# Edits to a minibinder against the phenylalanine–tRNA ligase tRNA-binding domain

The binder covered a surface of strands, loops and a short helical stretch on the tRNA-binding domain of the phenylalanine–tRNA ligase beta subunit from Syntrophus aciditrophicus.

Target sequence: GPSFSNVVVARIIALRRHPNADKLSLCEVTTGDETLPIVCGAPNIHVGDVVPLARIGAEIPGGYTIKRSKIRGELSEGMLCSEEELGIGEDTTGVMILPPNLPLGEDLA

Starting binder, 76 residues: MTREEIKKAMEDILEKAMKENKFSFNIELQLFSQLVDDAENGEFDEEKAAILYKNLARVLPEETIEKLKELLEMLQ

A model of the two together, with the target as the first chain:
Amino acid sequence: GPSFSNVVVARIIALRRHPNADKLSLCEVTTGDETLPIVCGAPNIHVGDVVPLARIGAEIPGGYTIKRSKIRGELSEGMLCSEEELGIGEDTTGVMILPPNLPLGEDLA
Amino acid sequence: MTREEIKKAMEDILEKAMKENKFSFNIELQLFSQLVDDAENGEFDEEKAAILYKNLARVLPEETIEKLKELLEMLQ
Repeated sequence: GPSFSNVVVARIIALRRHPNADKLSLCEVTTGDETLPIVCGAPNIHVGDVVPLARIGAEIPGGYTIKRSKIRGELSEGMLCSEEELGIGEDTTGVMILPPNLPLGEDLA
Repeated sequence: MTREEIKKAMEDILEKAMKENKFSFNIELQLFSQLVDDAENGEFDEEKAAILYKNLARVLPEETIEKLKELLEMLQ
């Protein structure tokens, strides 16, 4: 079976620079049913991108679970994933960018 | 050092890693946040810490990793 769980198709609908960290982005990310705040450290994302969202409780390769976090004072309710982080490829470019026609909320596992 | 000063020093190290890193850094942000929360509750997940240090060693010198270890211990 897949090496990850609770990773779904999502879209970035708003993006701004973290007020206290130049390399961090504050994202609003939608799964279709809900919109979540996500702090992201990848350099390659833009509003409109369709991306893998690991929800709170997601299991990721390496044996650990995604939890609600506060990063430089900003709330993050999940994690946007690279190919390397999902164990499905080498990631030299950042967050995996998915085909834009995928249904939001679809389980990628 | 106060707990706030320790946390700021740790965040500055993480920011240094992010400036040197050209790849996704999101698992490292998760691990860092979880380890700080654990430490503030008097807890320490050795496996989680080992993964973070291994990953940060790809972009930070060993000296900086040792400083991060010291700061995390002080926070506990």

All structures were predicted, and each effect on binding was judged from the modelled interface, not measured. Each candidate was compared with its parent, the best design so far. Residues belong to the binder unless marked as the target's.

## E11L and R58F

E to L at position 11 with R to F at position 58 was predicted to be unfavorable. In helix 1, L11 lay against target I71 and R72 but lost a backbone hydrogen bond to the latter. In helix 3, uncharged F58 gave up the salt bridge to target E84.

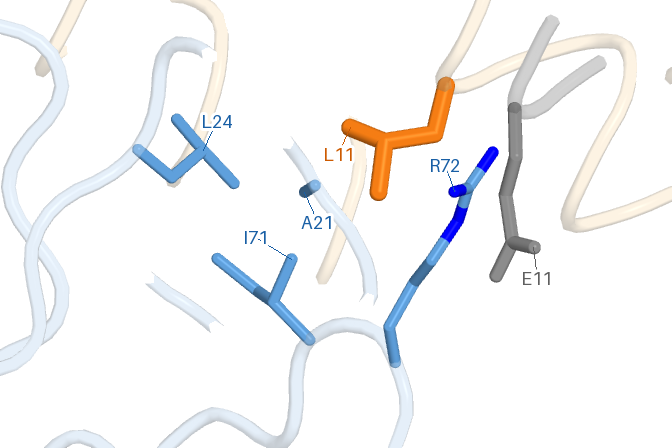
E11L near target I71 and R72, with the old side chain gray, the new orange and target residues blue. Each close-up shows one of several predicted models, with close polar atoms joined by dashes; only those that persist from model to model count as bonds in the text.

## F23V and Q34K

For predicted binding, F to V at position 23 with Q to K at position 34 was severely detrimental. Loop residue F23 had rested on target T92, while Q34 had hydrogen-bonded to target T65's backbone and touched target K67. Repulsion between lysines was plausible, but the complex could not be modelled reliably.

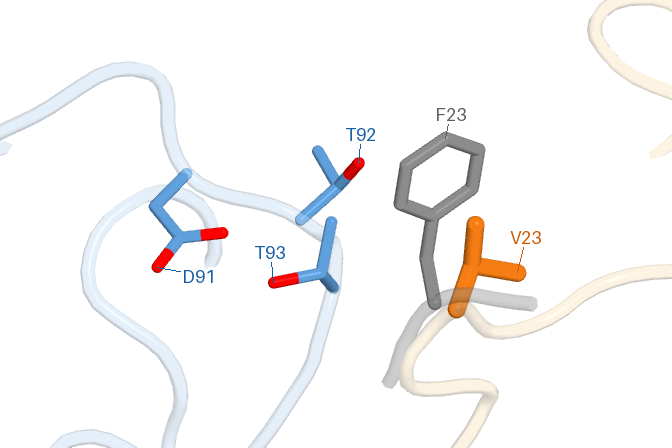
F23V beside target D91, T92 and T93.

## M18W and Q30E

The computed verdict on M to W at position 18 with Q to E at position 30 was an impaired binder. W18 kept contact with target K23 and L24 and added target A21. E30, in helix 2, lost target M79, perhaps because a charge suited that nonpolar patch poorly.

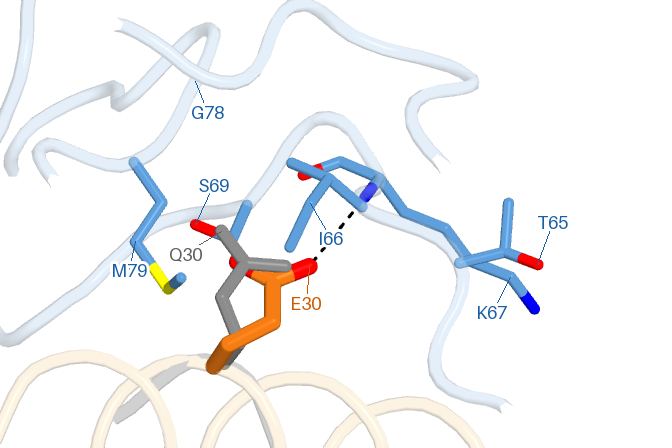
Q30E among target I66, K67 and M79.

## E15K and K19I

Next came E to K at position 15 and K to I at position 19, which worsened predicted binding. Reversing the charge removed helix 1's salt bridge to target R72, and the closer fit of I19 against target K23 apparently did not compensate.

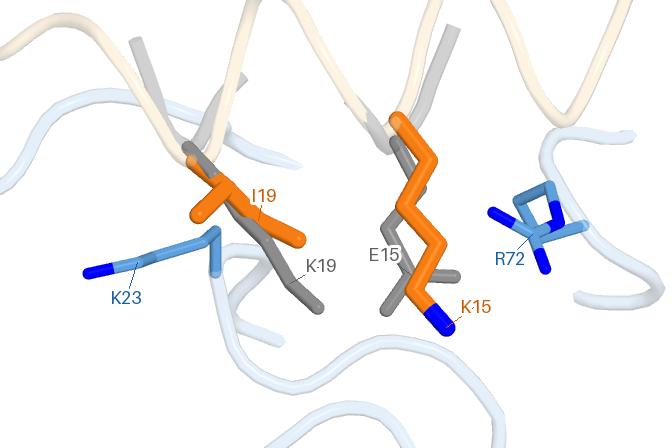
E15K and K19I with target K23 and R72.

## Q30E and L31R

With Q to E at position 30 and L to R at position 31, modelled binding ended up far worse. The original residues had covered target Y64, I66 and M79. Two charges probably suited this hydrophobic surface badly, though no dependable binding arrangement emerged to confirm it.

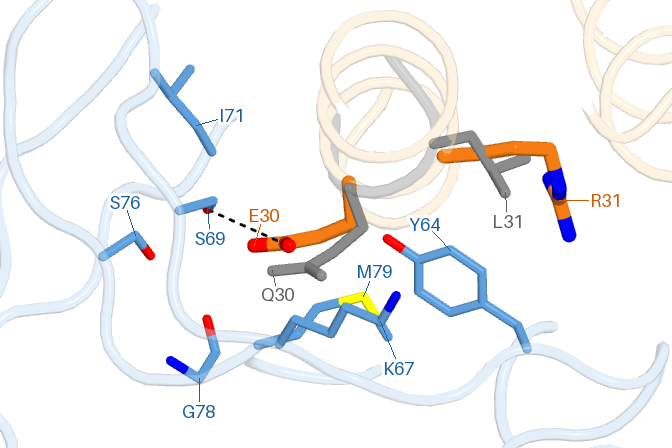
Q30E and L31R near target Y64, K67 and M79.

## K19Y and R58M

K to Y at position 19 with R to M at position 58 had essentially no predicted effect, and the parent stayed. Y19 leaned on target K23, while M58 lost the salt bridge to target E84. That bridge was perhaps dispensable, or offset by the new packing.

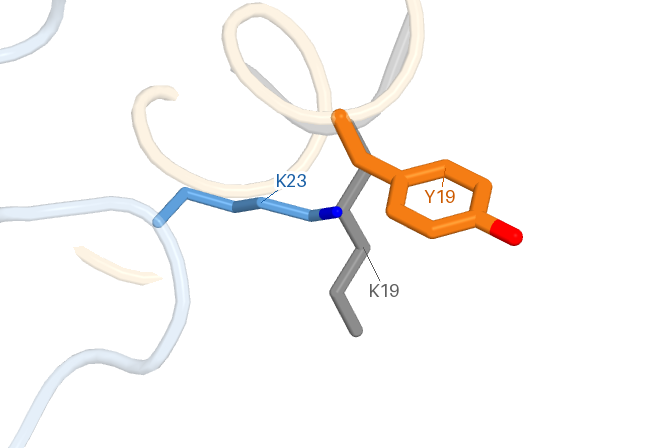
K19Y beside target K23.

## N26L and L29Q

For modelled binding, N to L at position 26 with L to Q at position 29 was roughly neutral, and the parent stayed. At the start of helix 2, L26 traded hydrogen bonds to the backbone of target G41 and L80 for possibly compensating contacts, including target A42 and V95. Q29 kept target I71 but lost target L24.

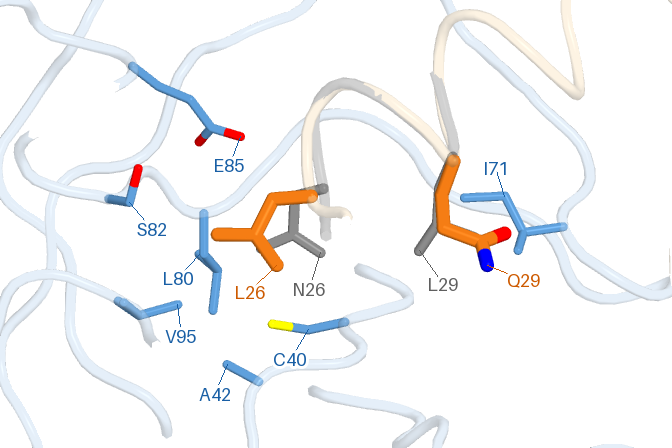
N26L and L29Q among target A42, I71, E85 and V95.

## K22H and F23Q

The computed verdict on K to H at position 22 with F to Q at position 23 was an improved binder, which became the parent. H22 settled against target P43, which lysine had only grazed. Q23 still touched target T92 and may have suited that polar loop better than phenylalanine. Neither edit was tested alone.

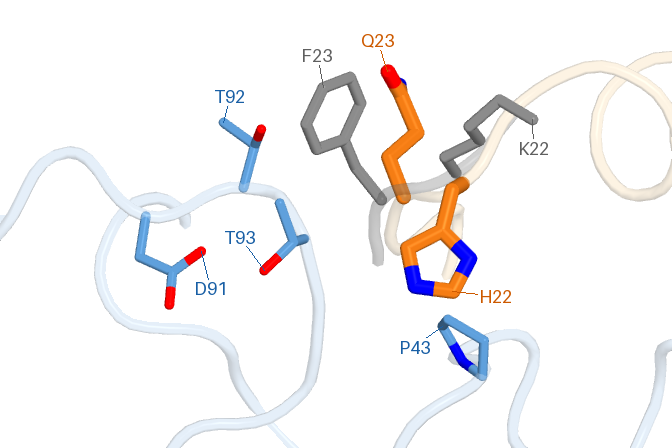
K22H and F23Q near target P43 and T92.

## K19E and N26Y

Then came K to E at position 19 and N to Y at position 26, which greatly worsened predicted binding. K19 had touched target K23, and N26 had bonded to the backbone of target G41 and L80. Tyrosine may have been too bulky, but the binder's placement was too uncertain to tell.

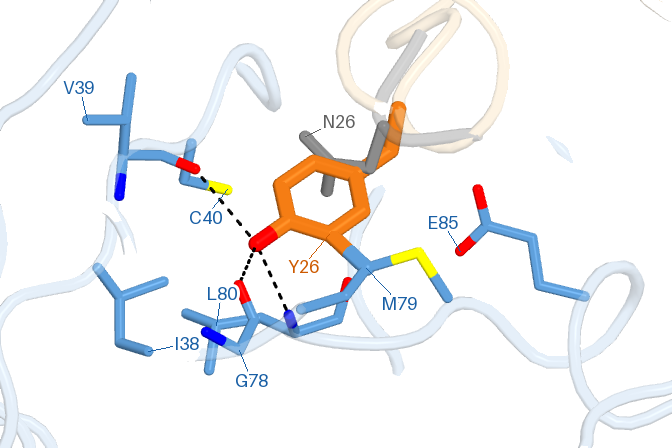
N26Y near target C40, M79 and L80.

## N26S and I51Y

With N to S at position 26 and I to Y at position 51, modelled binding ended up worse. The shorter serine kept the hydrogen bond to target L80 but no longer made the one to target G41, a plausible cost. Y51 met target Y64, as isoleucine had.

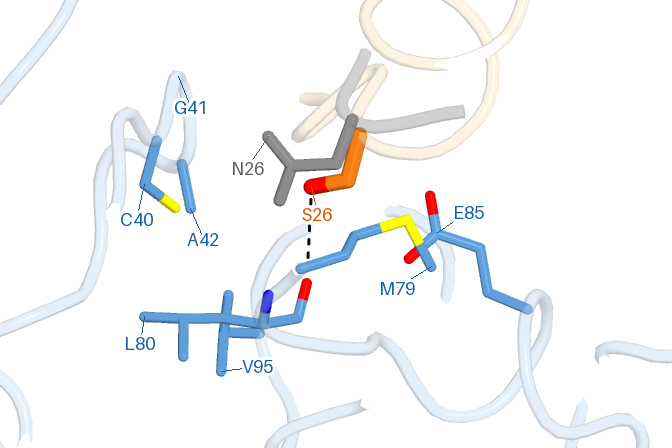
N26S among target G41, M79, L80 and E85.

## Q23N and L29T

Q to N at position 23 with L to T at position 29 was predicted to be strongly unfavorable. The shorter N23 scarcely reached target T92. T29 still met target L24 and I71, presumably burying less nonpolar surface, and helix 1 lost several bonds to target R72.

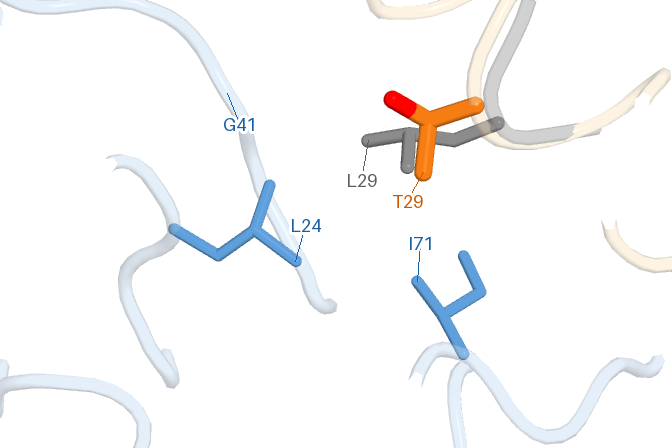
L29T with target L24, G41 and I71.

## Q30L and S33N

For predicted binding, Q to L at position 30 with S to N at position 33 was highly detrimental. L30 touched target Y64 and I66 but could not replace glutamine's hydrogen bond to target K67. N33 lost serine's bond to target K70, so helix 2 shed two probably useful ties to the target backbone.

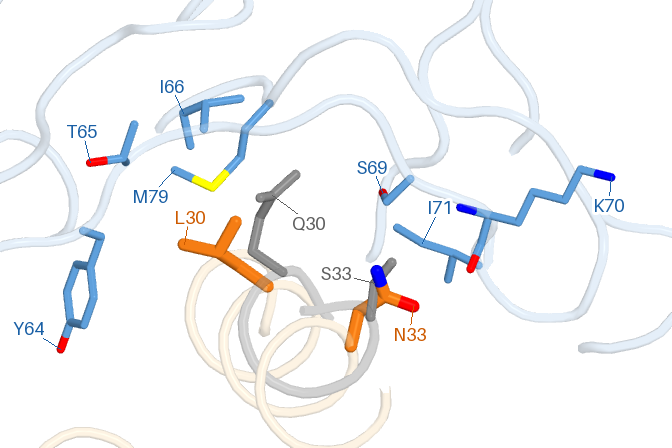
Q30L and S33N along target Y64, I66, S69 and K70.

## K19L and N26S

The computed verdict on K to L at position 19 with N to S at position 26 was a badly impaired binder. L19 preserved the contact with target K23, but S26 bonded to neither target G41 nor target L80. Nearby S24 also lost hydrogen bonds, suggesting a loosened loop.

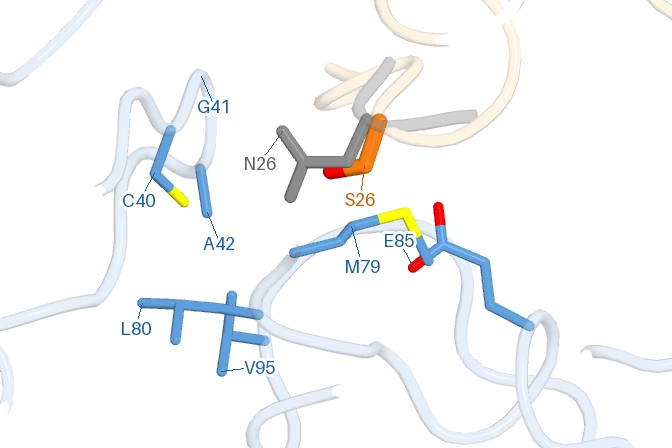
N26S near target G41, M79 and L80.

## K8N and S33N

Next were K to N at position 8 and S to N at position 33, which weakened predicted binding. N8 removed a positive charge near target R72, and N33 kept serine's contacts with target S69 and K70. Beyond a lost E11 backbone bond to target R72, the contacts offered little explanation.

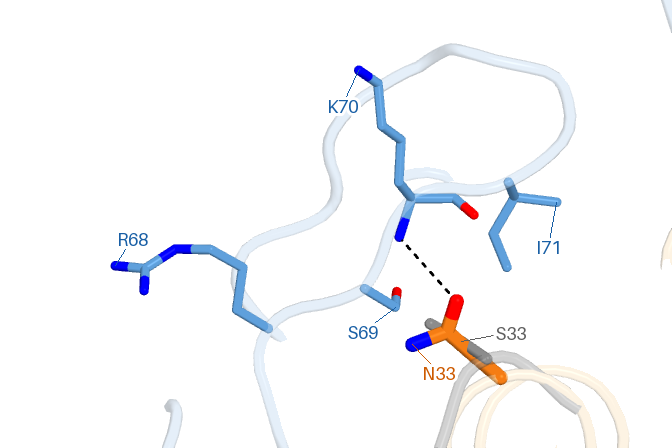
S33N beside target S69 and K70.

## I27L and L75M

With I to L at position 27 and L to M at position 75, modelled binding ended up better, and both edits were carried forward. L27 stayed against target Y64 and gained a backbone hydrogen bond to target E85, as did N26. Leucine's different branching may have seated helix 2 better. M75, in helix 4, made no lasting target contact, though an indirect contribution remained possible.

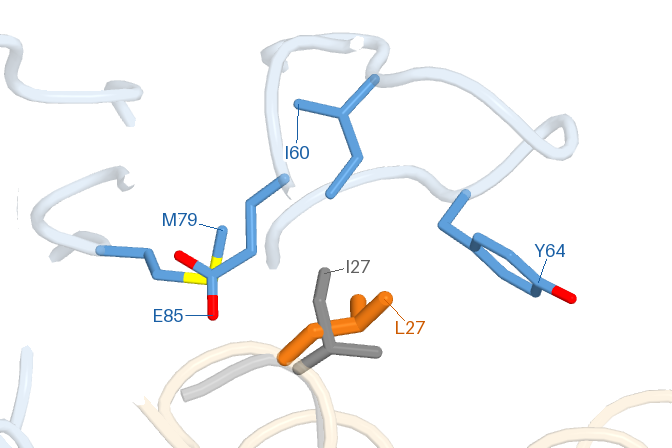
I27L among target I60, Y64, M79 and E85.

## I51K and N55R

I to K at position 51 with N to R at position 55 was predicted to be favorable, giving a new parent. K51 retained packing against target Y64 and added hydrogen bonds to the backbone of target G62 and G63. R55 formed a salt bridge with target E84, where asparagine had made no stable contact. Long, positive side chains seemed to extend helix 3's reach.

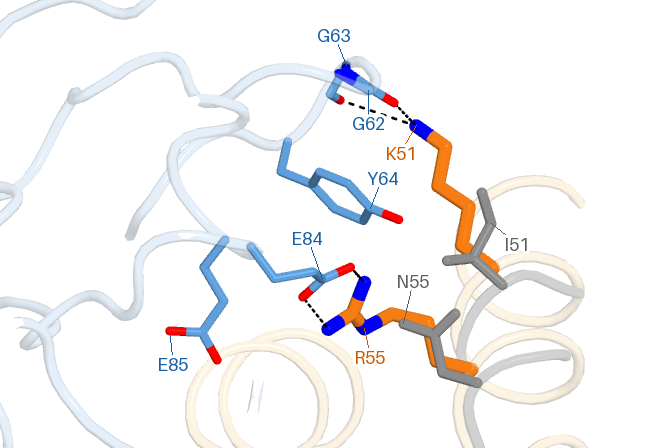
I51K and N55R with target G62, G63, Y64 and E84.

## Q23A and R55H

For modelled binding, Q to A at position 23 with R to H at position 55 was sharply detrimental. Small A23 only brushed target T92. Histidine, shorter than arginine and mostly uncharged, exchanged the salt bridge with target E84 for a hydrogen bond to target Y64. Either loss could have mattered.

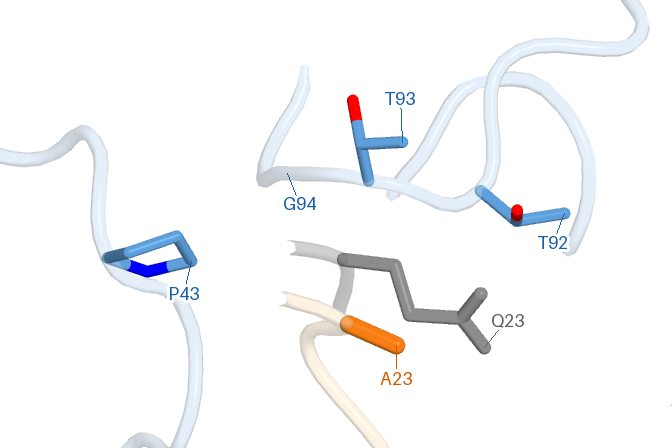
Q23A near target P43, T92 and T93.

## F25A and L27I

The computed verdict on F to A at position 25 with L to I at position 27 was a greatly impaired binder. A25 lost the backbone hydrogen bond to target G41, while I27 kept leucine's contacts. H22 and N26 also lost packing, suggesting that phenylalanine had shaped the loop, though the reversion at 27 may have contributed.

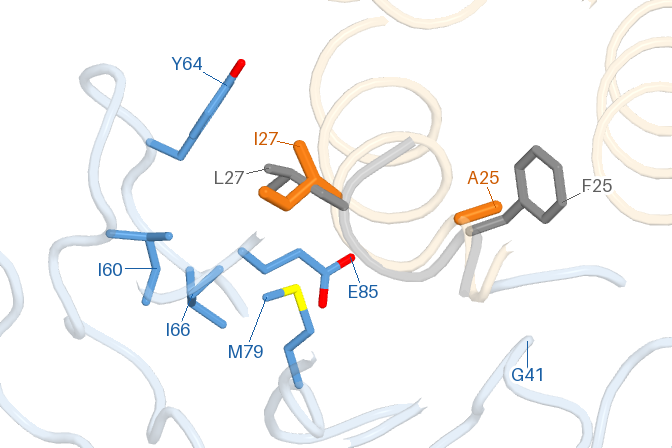
F25A and L27I with target G41, Y64, M79 and E85.

## The best design and what the target favored

Best design: MTREEIKKAMEDILEKAMKENHQSFNLELQLFSQLVDDAENGEFDEEKAAKLYKRLARVLPEETIEKLKELLEMMQ

It carried H22, Q23, L27, K51, R55 and M75, and its predicted binding was far better than the starting design's.

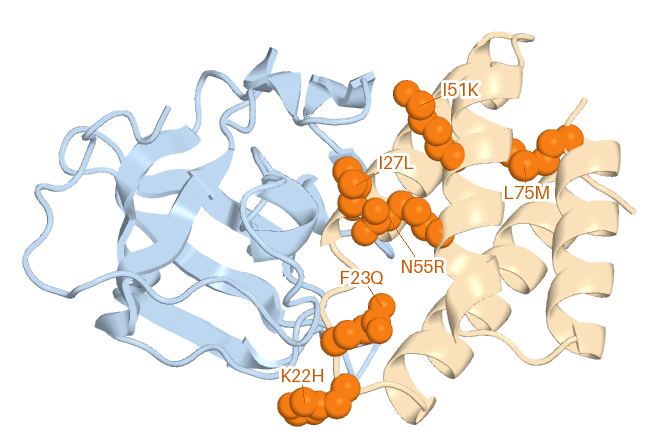
The whole final complex, with the target pale blue, the binder pale orange and side chains changed from the start as orange spheres.

Because edits came in pairs, individual preferences remained inferences. In helix 2, the predictions favored leucines at 27, 29 and 31 over target L24, Y64, I71 and M79, with neutral, polar N26, Q30, S33 and Q34 bonding to the target backbone. In the preceding loop they favored H22 against target P43, Q23 against target T92, and keeping F25. On the flanks they favored glutamates at 11 and 15 for target R72, lysine at 51 for target G62 and G63, and arginine at 55 for target E84.

They disfavored candidates with charges at 30 or 31, shorter side chains at 23 or 25, threonine at 29, asparagine at 33, or lysine at 15 or 34. At 26, candidates with serine or tyrosine fared poorly, while the one with leucine was tolerated.